# Side-chain swaps in a helical minibinder against Q56419

The target was the protein with UniProt accession Q56419: MEGRTLEEVQEEVFKRHGVLVPKKELEDLAKALEEAGLLLTEKVEARLKEEEEKLKRERPMRLAGLSYPEGEREARAFLEAFRASYPGEGEEARVLLMPHLEPSRVPEVYGAALAALEKTPPPERIYLVGVAHRPLKEKAAALPVPFQTPFGPALPDLPALQALDALLPFELFNTPLAFREEHSLELPLFFLKGRFPEARVLPLLVARRSPELGEALKVVLRDFPGLLVLAVDLSHVGPRFGDTPLTRTLAEEARRRDLGFLERLAEGEPEAALAFLGANPTRIDGVEVVASLLPLLRERKGKVLAHRLDLEAPTLSAVGAGTLVL

The starting minibinder had 104 residues: SMEEKIRELAEKLAKLAQELAELAAQGEDPEELEKKMEEFIRVVLELYELTKEENNPEAEYWLEMTIELVWEFLDAFREGNVEDAVEELMYIAEAAEFLAEALS

Backbone model:
């Protein structure tokens, strides 16, 4: 590809990924960066340092008024509307897999999670394991601070978090900034806190497979029992994710891969679920979470309650979301 | 090897992202900044082409994160938020370093 003009690169991006990156936008970006000038990186660094210090005390809401209501009354009505969008009954969960996709895109999948929570005795604590969308300094991280919600602060389970940190070969409290905008924790937490207002939380992120995390959590869960929540999305297909444009055939294949993966997890066979993905190529953003938590998923049988492949017509792309109880 | 080529391109992407942020801060050569942007996009596309032929879930995860961060970078620019755009370049550099590490 050497020697191509900017216009040729732009056309290739459009053809291969369904994304137009006009030369004009690249020129405007270059000019804006130049005009921002000498102090921009120092200003960004100072802002990040200030936000990092704030995150050592609390994690504020970032998606209130965008993905869910800011006021408590409206937030409770929102929860009930989502529960109503799933007409089925849940089942008791010791492990819950639920999405972190925008809730309005997959309401019945979140409704299925709420149905499961209705059947689940209120836990003392929730191990909420999300997917890092920013790099972490280690394979995994936690933030041992209150997370704000419309239902009040979700308080950290400090003894359980400290016990987990002590068992790991790396510092667990390592990347506060990665939590600043992390929707894979904030969106599921809204639903969890709304149903279990007294539960403490272990807010965890996985960036890279960490078998050590799964082994440590197995130990911590014996001393600090609670609900384990895997806050993961499923297949990512189409040009938004660097793939070919979505067709009806590819969408059906993605749906089959998602369900095949979830069904193998439901049979207590997480290694088989991962092997199934290797034989059926797919882009699942939760793979690192499942691969890290194998000791907690083995031999635990359950049920798939819901699935949707959310189609994004403008980008010819889709994201899968599911609810699984174990 | 194929893995060595991908690793070298990931390291190059990390360096390009850092250089884009630094060039903007120094403001020395607008034509050089535009040239670096063009090369940055070319490397992203080449990385994506090559890793599609690899069955390496960890590398594929970091490539998907890099692509998502590129989208966040472009969205920040379209909204006129240059500070956030520079921040995304810093995250892109880190994700590309992890991609290279996954292939080592």
């Amino acid at each position: 590809m050497e020697g191509r003009t900017l216009e040729e690169v732009q056309e290739e991006v459009f053809k291969r990924h369904g994304v137009l990156v006009p030369k004009k936008e690249l020129e405007d970006l270059a000019k804006a960066l130049e005009e921002a000038g000498l102090l921009l990186t120092e200003k960004v660094e100072a802002r990040l340092k200030e936000e990092e210090e704030k995150l050592k005390r609390e994690r504020p809401m970032r998606l209130a008024g965008l993905s869910y209501p800011e006021g408590e009354r409206e937030a409770r009505a929102f929860l009930e509307a989502f529960r109503a969008s799933y007409p089925g009954e849940g089942e008791e969960a010791r492990v819950l897999l639920m999405p972190h996709l925008e809730p309005s895109r997959v309401p019945e999948v979140y409704g299925a999670a709420l149905a499961a929570l209705e059947k689940t005795p209120p836990p003392e604590r929730i191990y909420l394991v999300g997917v890092a969308h920013r790099p972490l300094k280690e394979k995994a991280a936690a933030l041992p601070v209150p997370f704000q919600t419309p239902f009040g602060p979700a308080l950290p389970d400090l003894p359980a978090l400290q016990a987990l940190d002590a068992l790991l070969p790396f510092e667990l409290f390592n990347t506060p900034l990665a939590f600043r905008e992390e929707h894979s924790l904030e969106l599921p937490l809204f639903f969890l806190k709304g149903r279990f207002p007294e539960a403490r939380v272990l807010p965890l992120l996985v960036a890279r497979r960490s078998p050590e995390l799964g082994e440590a959590l197995k130990v911590v869960l014996r001393d600090f029992p609670g609900l384990l929540v895997l806050a993961v999305d499923l297949s990512h297909v189409g040009p938004r994710f660097g793939d070919t444009p979505l067709t009806r055939t590819l969408a059906e294949e993605a749906r089959r891969r998602d369900l095949g993966f979830l069904e193998r997890l439901a049979e207590g066979e997480p290694e088989a679920a991962l092997a199934f993905l290797g034989a059926n190529p797919t882009r699942i953003d939760g793979v690192e979470v499942v691969a890290s938590l194998l000791p907690l998923l083995r031999e635990r049988k359950g049920k798939v309650l819901a699935h949707r492949l959310d189609l994004e017509a403008p980008t010819l792309s889709a994201v899968g979301a599911g609810t699984l109880v174990l | 090897s194929m893995e060595e080529k991908i690793r070298e391109l990931a390291e190059k992407l990390a360096k390009l992202a850092q250089e884009l942020a630094e060039l903007a801060a120094q403001g020395e050569d607008p034509e050089e900044l535009e040239k670096k942007m063009e090369e940055f996009i070319r490397v992203v596309l080449e990385l994506y082409e090559l890793t599609k032929e690899e069955n390496n879930p960890e590398a594929e995860y970091w490539l998907e994160m890099t692509i998502e961060l590129v989208w966040e970078f472009l969205d920040a620019f379209r909204e006129g938020n240059v500070e956030d755009a520079v921040e995304e370049l810093m995250y892109i550099a880190e994700a590309a370093e992890f991609l290279a590490e996954a292939l080592s």

The site combined a hydrophobic helical surface, including target L29, A30 and L33, with loops bearing P135, R134, R208 and R240. The binder met it mainly through helices 2, 3 and 4, with acidic residues on helix 4 pairing with basic target side chains. All structures were computed rather than measured, so every effect on binding is a prediction.

## Step 1. E54K

Relative to the starting design, the swap E54K seemed to leave predicted complex formation unaffected. Neither glutamate nor lysine at this binder loop position made steady contact with the target, which may explain why charge reversal mattered little, although the pose shifted. The starting design remained the current lead.

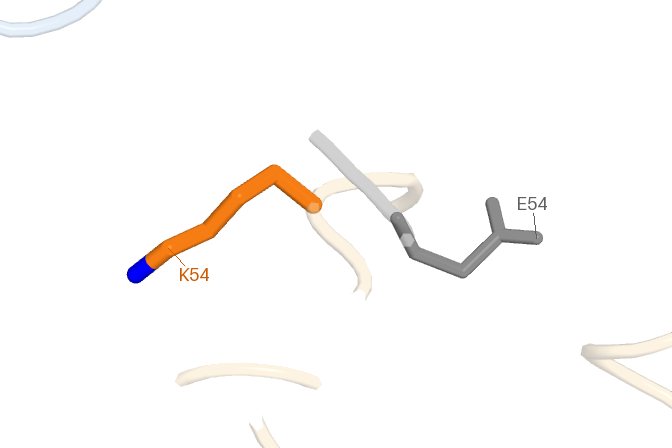
E54K has no target residue near enough to draw; close-ups show old side chains in gray, new ones in orange and target residues in blue. These views use one predicted model apiece and draw its polar contacts as dashes; the discussion ignores those that don't recur across predictions.

## Step 2. E54K, M65Q and F98W

This combination was predicted to bind worse than the current lead and was dropped. Binder M65 on helix 3 had rested against target H133, R134 and P135, and binder F98 on helix 4 against the same proline. A polar glutamine or bulky tryptophan might have disturbed that packing, but the variant could not be placed reliably.

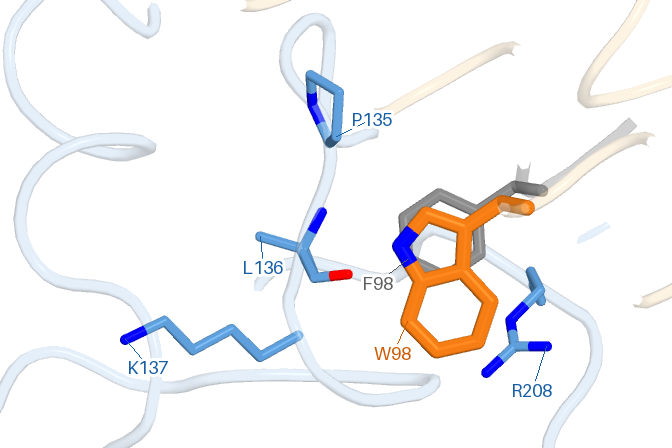
F98W is shown with target P135, L136, K137 and R208.

## Step 3. M37L and E64Q

The M37L/E64Q variant was expected to bind more tightly and became the current lead. On helix 2, methionine had touched target L29, whereas branched leucine reached L26, L29 and A30, suggesting a better hydrophobic fit. On helix 3, binder Q64 stayed against target R283 but gave up the salt bridge. Neither swap was tested alone.

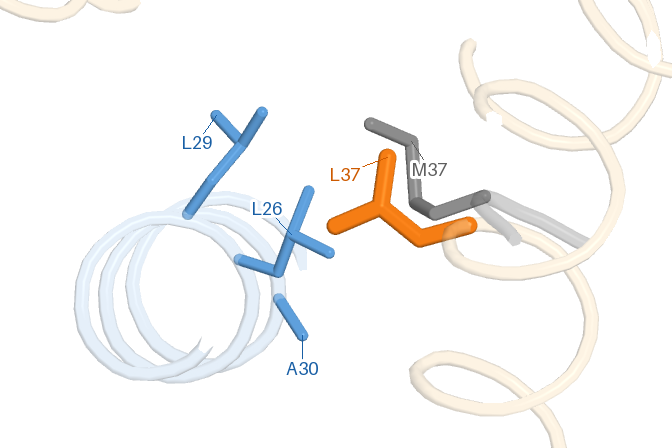
M37L is shown with target L26, L29 and A30.

## Step 4. L37F, E68R and L74D

In the models, these swaps probably disfavored complex formation, so the current lead stayed. The pose shifted, and binder F37 retained only target L26 from leucine's patch. On helix 3, position 68 moved from target F241 to H133, while position 74 exchanged packing against target V21 for a potentially repulsive approach to E25.

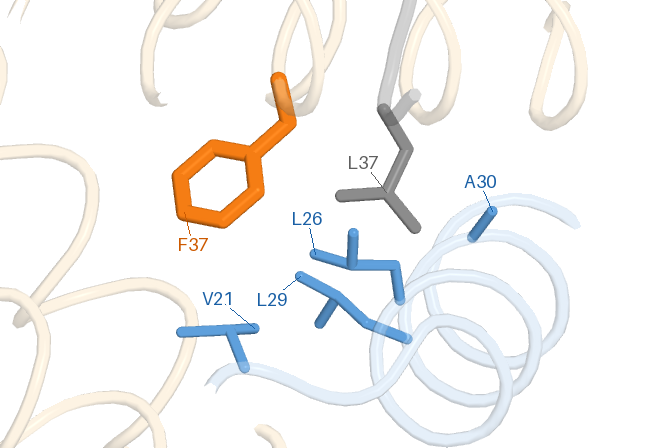
L37F is shown with target V21, L26, L29 and A30.

## Step 5. E54K

Retried on the current lead, E54K was predicted to bind about the same and was not kept. Position 54 again had no lasting target partner before or after, and contact changes elsewhere apparently balanced out.

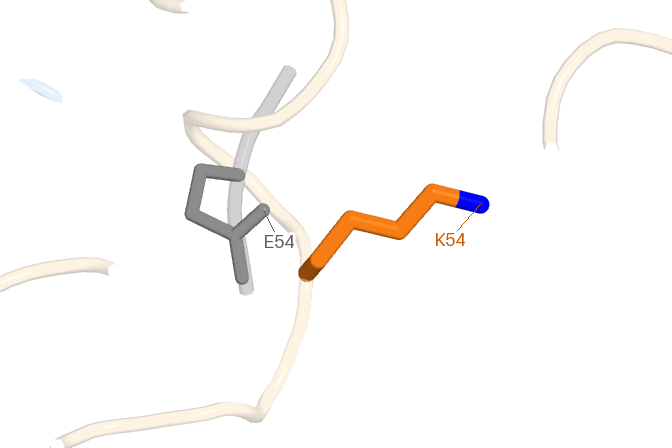
E54K is shown with no target residue within drawing range.

## Step 6. K52R and F98R

With K52R and F98R, the binder was expected to hold the target far more tightly, and it became the current lead. Binder loop residue R52 preserved lysine's salt bridge to target D243 and added a hydrogen bond to the F241 backbone. Position 98 traded packing against target P135 for a hydrogen bond to the L136 backbone, despite the like charge of target R208 nearby. Arginine's reach and multiple hydrogen-bond donors plausibly suited these loops, though the two contributions were not separated.

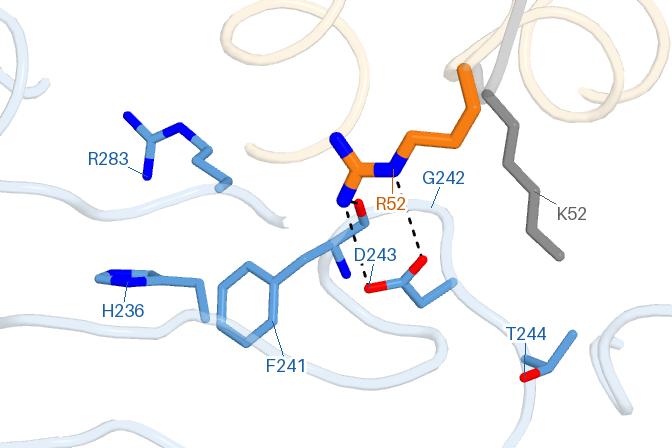
K52R is shown with target residues including F241, G242 and D243.

## Step 7. L33I, E54K and Y61H

Relative to the current lead, this set seemed to disfavor modeled complex formation and was discarded. Binder position 33, on helix 2, moved from target L33 and E34 to A30 and E34. On helix 3, histidine kept tyrosine's contacts with target A207 and R208 and added a hydrogen bond to the A207 backbone. Losses elsewhere, including binder A21's hydrogen bond to target T41, may have outweighed the gains.

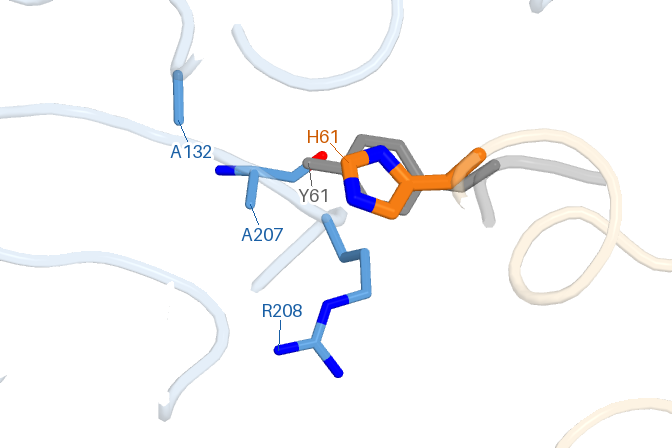
Y61H is shown with target A132, A207 and R208.

## Step 8. E34K and E88L

This pair was predicted to bind worse, leaving the current lead in place. On helix 2, E34K removed a like-charge encounter with target E27 and laid lysine against L26 and E27. On helix 4, E88L reduced a salt bridge with target R134 to a glancing contact, a plausible source of the penalty.

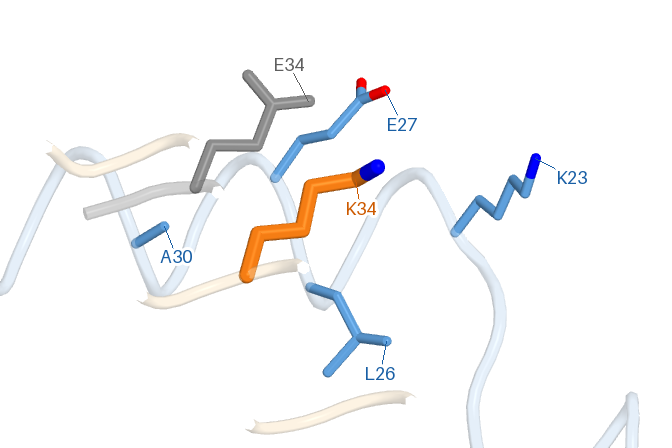
E34K is shown with target K23, L26, E27 and A30.

## Step 9. A25G, E34K and L74M

This variant was expected to bind more tightly and replaced the current lead. Binder A25 had only grazed target L38 and T41; glycine, perhaps through its flexibility, let the loop form a backbone-to-backbone hydrogen bond with target L39. Binder K34 now made a salt bridge with target E27 in place of repulsion. Position 74 went from brushing target V21 and L29 to lying against E25. The gain belonged to the swaps as a group.

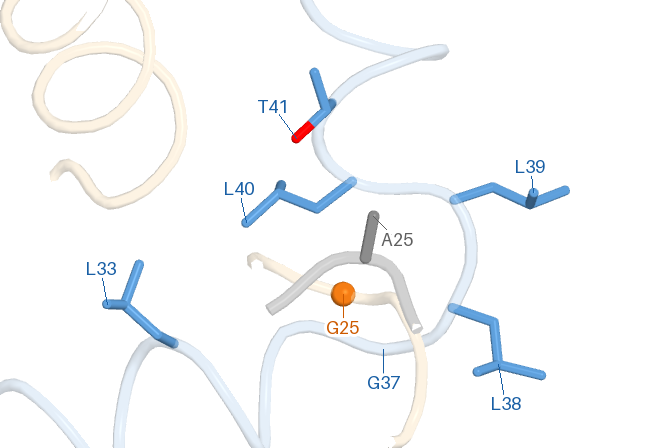
A25G is shown with target L33 and the stretch from G37 to T41.

## Step 10. E54K and E60D

Together, E54K and E60D appeared to disfavor computed complex formation, and the current lead stood. Binder K54 newly skimmed target A279, while position 60 on helix 3 had no stable partner in either form. These local contacts did not explain the result, though elsewhere binder L37 lost target L26 and binder L45 lost target V9.

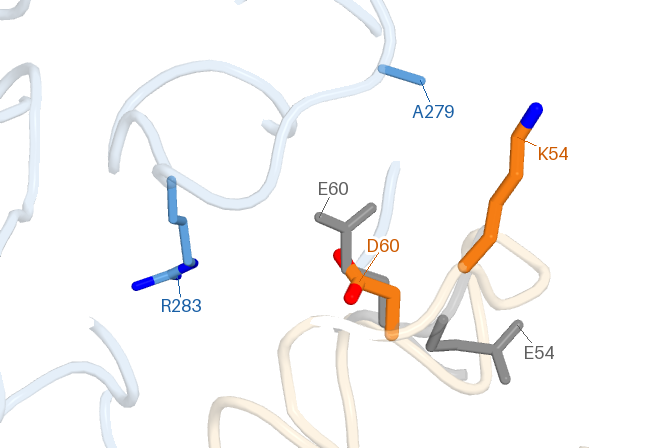
E60D and E54K are shown with target A279 and R283.

## Step 11. L45F

L45F was predicted to bind far worse than the current lead and was rejected. Leucine on helix 2 had nestled against target V9, Q10 and V13, whereas phenylalanine met V13, H17 and L20. The ring was presumably too bulky for leucine's place. The disturbance spread, with binder G25 losing its hydrogen bond to target L39.

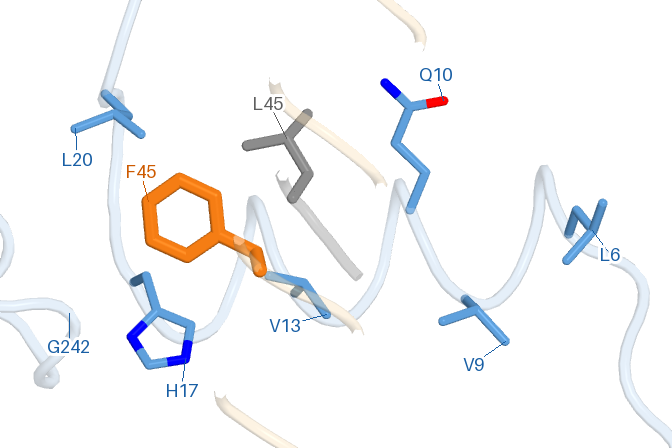
L45F is shown with target residues including V9, Q10, V13, H17 and L20.

## Step 12. Q26D

The Q26D variant was expected to bind about as tightly as the current lead and was not adopted. Both side chains at this loop position made only marginal contact with target L38, so there was apparently little to gain or lose.

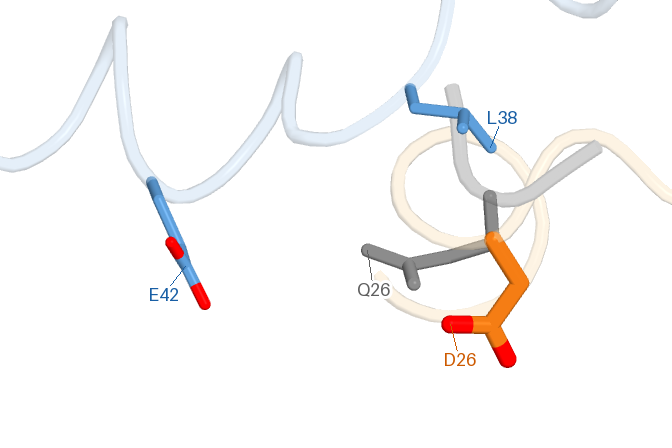
Q26D is shown with target L38 and E42.

## Step 13. E28S, E54K and N55D

These loop swaps seemed to disfavor predicted complex formation strongly, and the current lead was retained. Position 28 lost a faint contact with target E34, position 54 gained one with target P281, and position 55 remained without a steady partner. Such small changes hardly explained the drop. Its cause may have been indirect, since binder G25 and K34 lost their bonds to target L39 and E27.

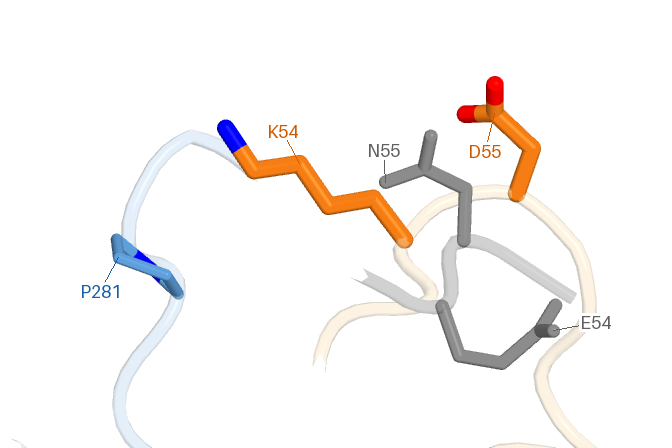
E54K and N55D are shown with target P281, with the old binder laid onto the new pose.

## Step 14. L33I, T51D and L69M

This trio was predicted to bind worse than the current lead and was set aside. Binder position 33 left target L33 for A30 and E34. Loop position 51 traded packing against target G242 for a salt bridge with R16, and position 69 on helix 3 added target P135 to its R134 contact. These gains may not have repaid the hydrogen bonds lost from binder G25 and R42 to the target backbone.

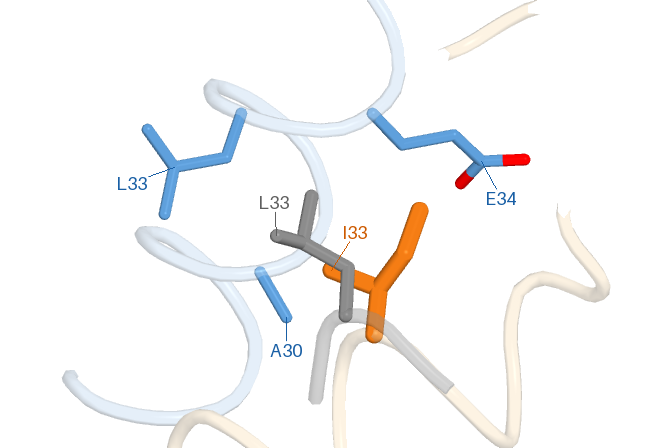
L33I is shown with target A30, L33 and E34.

## The resulting design and the target's preferences

The best design came from step 9, carried A25G, E34K, M37L, K52R, E64Q, L74M and F98R, and was predicted to bind far better than the start: SMEEKIRELAEKLAKLAQELAELAGQGEDPEELKKKLEEFIRVVLELYELTREENNPEAEYWLQMTIELVWEFMDAFREGNVEDAVEELMYIAEAAERLAEALS

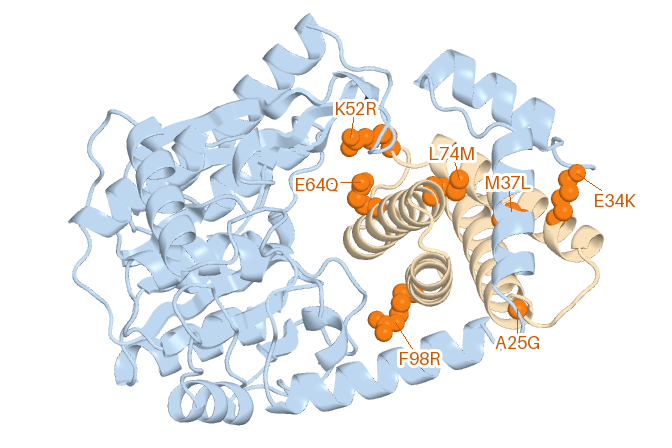
The final complex has the target in pale blue and the binder in pale orange, with changed side chains as orange spheres.

The predictions favored aliphatic side chains of moderate size on helix 2, with binder L33, L37, I41 and L45 covering the target's hydrophobic helices. Binder Y48, Y61, W62, M65, W71 and Y91 supplied broad packing surfaces for the target loops, although most were never varied.

Around this core, the favored design used arginines at 52 and 98 to reach target loops, glycine at 25 for backbone pairing, and complementary charges: binder K34 against target E27, and helix 4 acids against target K43, R47, R134 and R180.

The clearest single swap to avoid was L45F. Combinations containing phenylalanine at 37, aspartate at 74, isoleucine at 33, glutamine at 65 or leucine at 88 also tended to fare worse, without isolating a cause. Lone charge swaps at peripheral positions 26 and 54 offered no predicted benefit, and grouped peripheral swaps could be costly despite scarcely touching the target.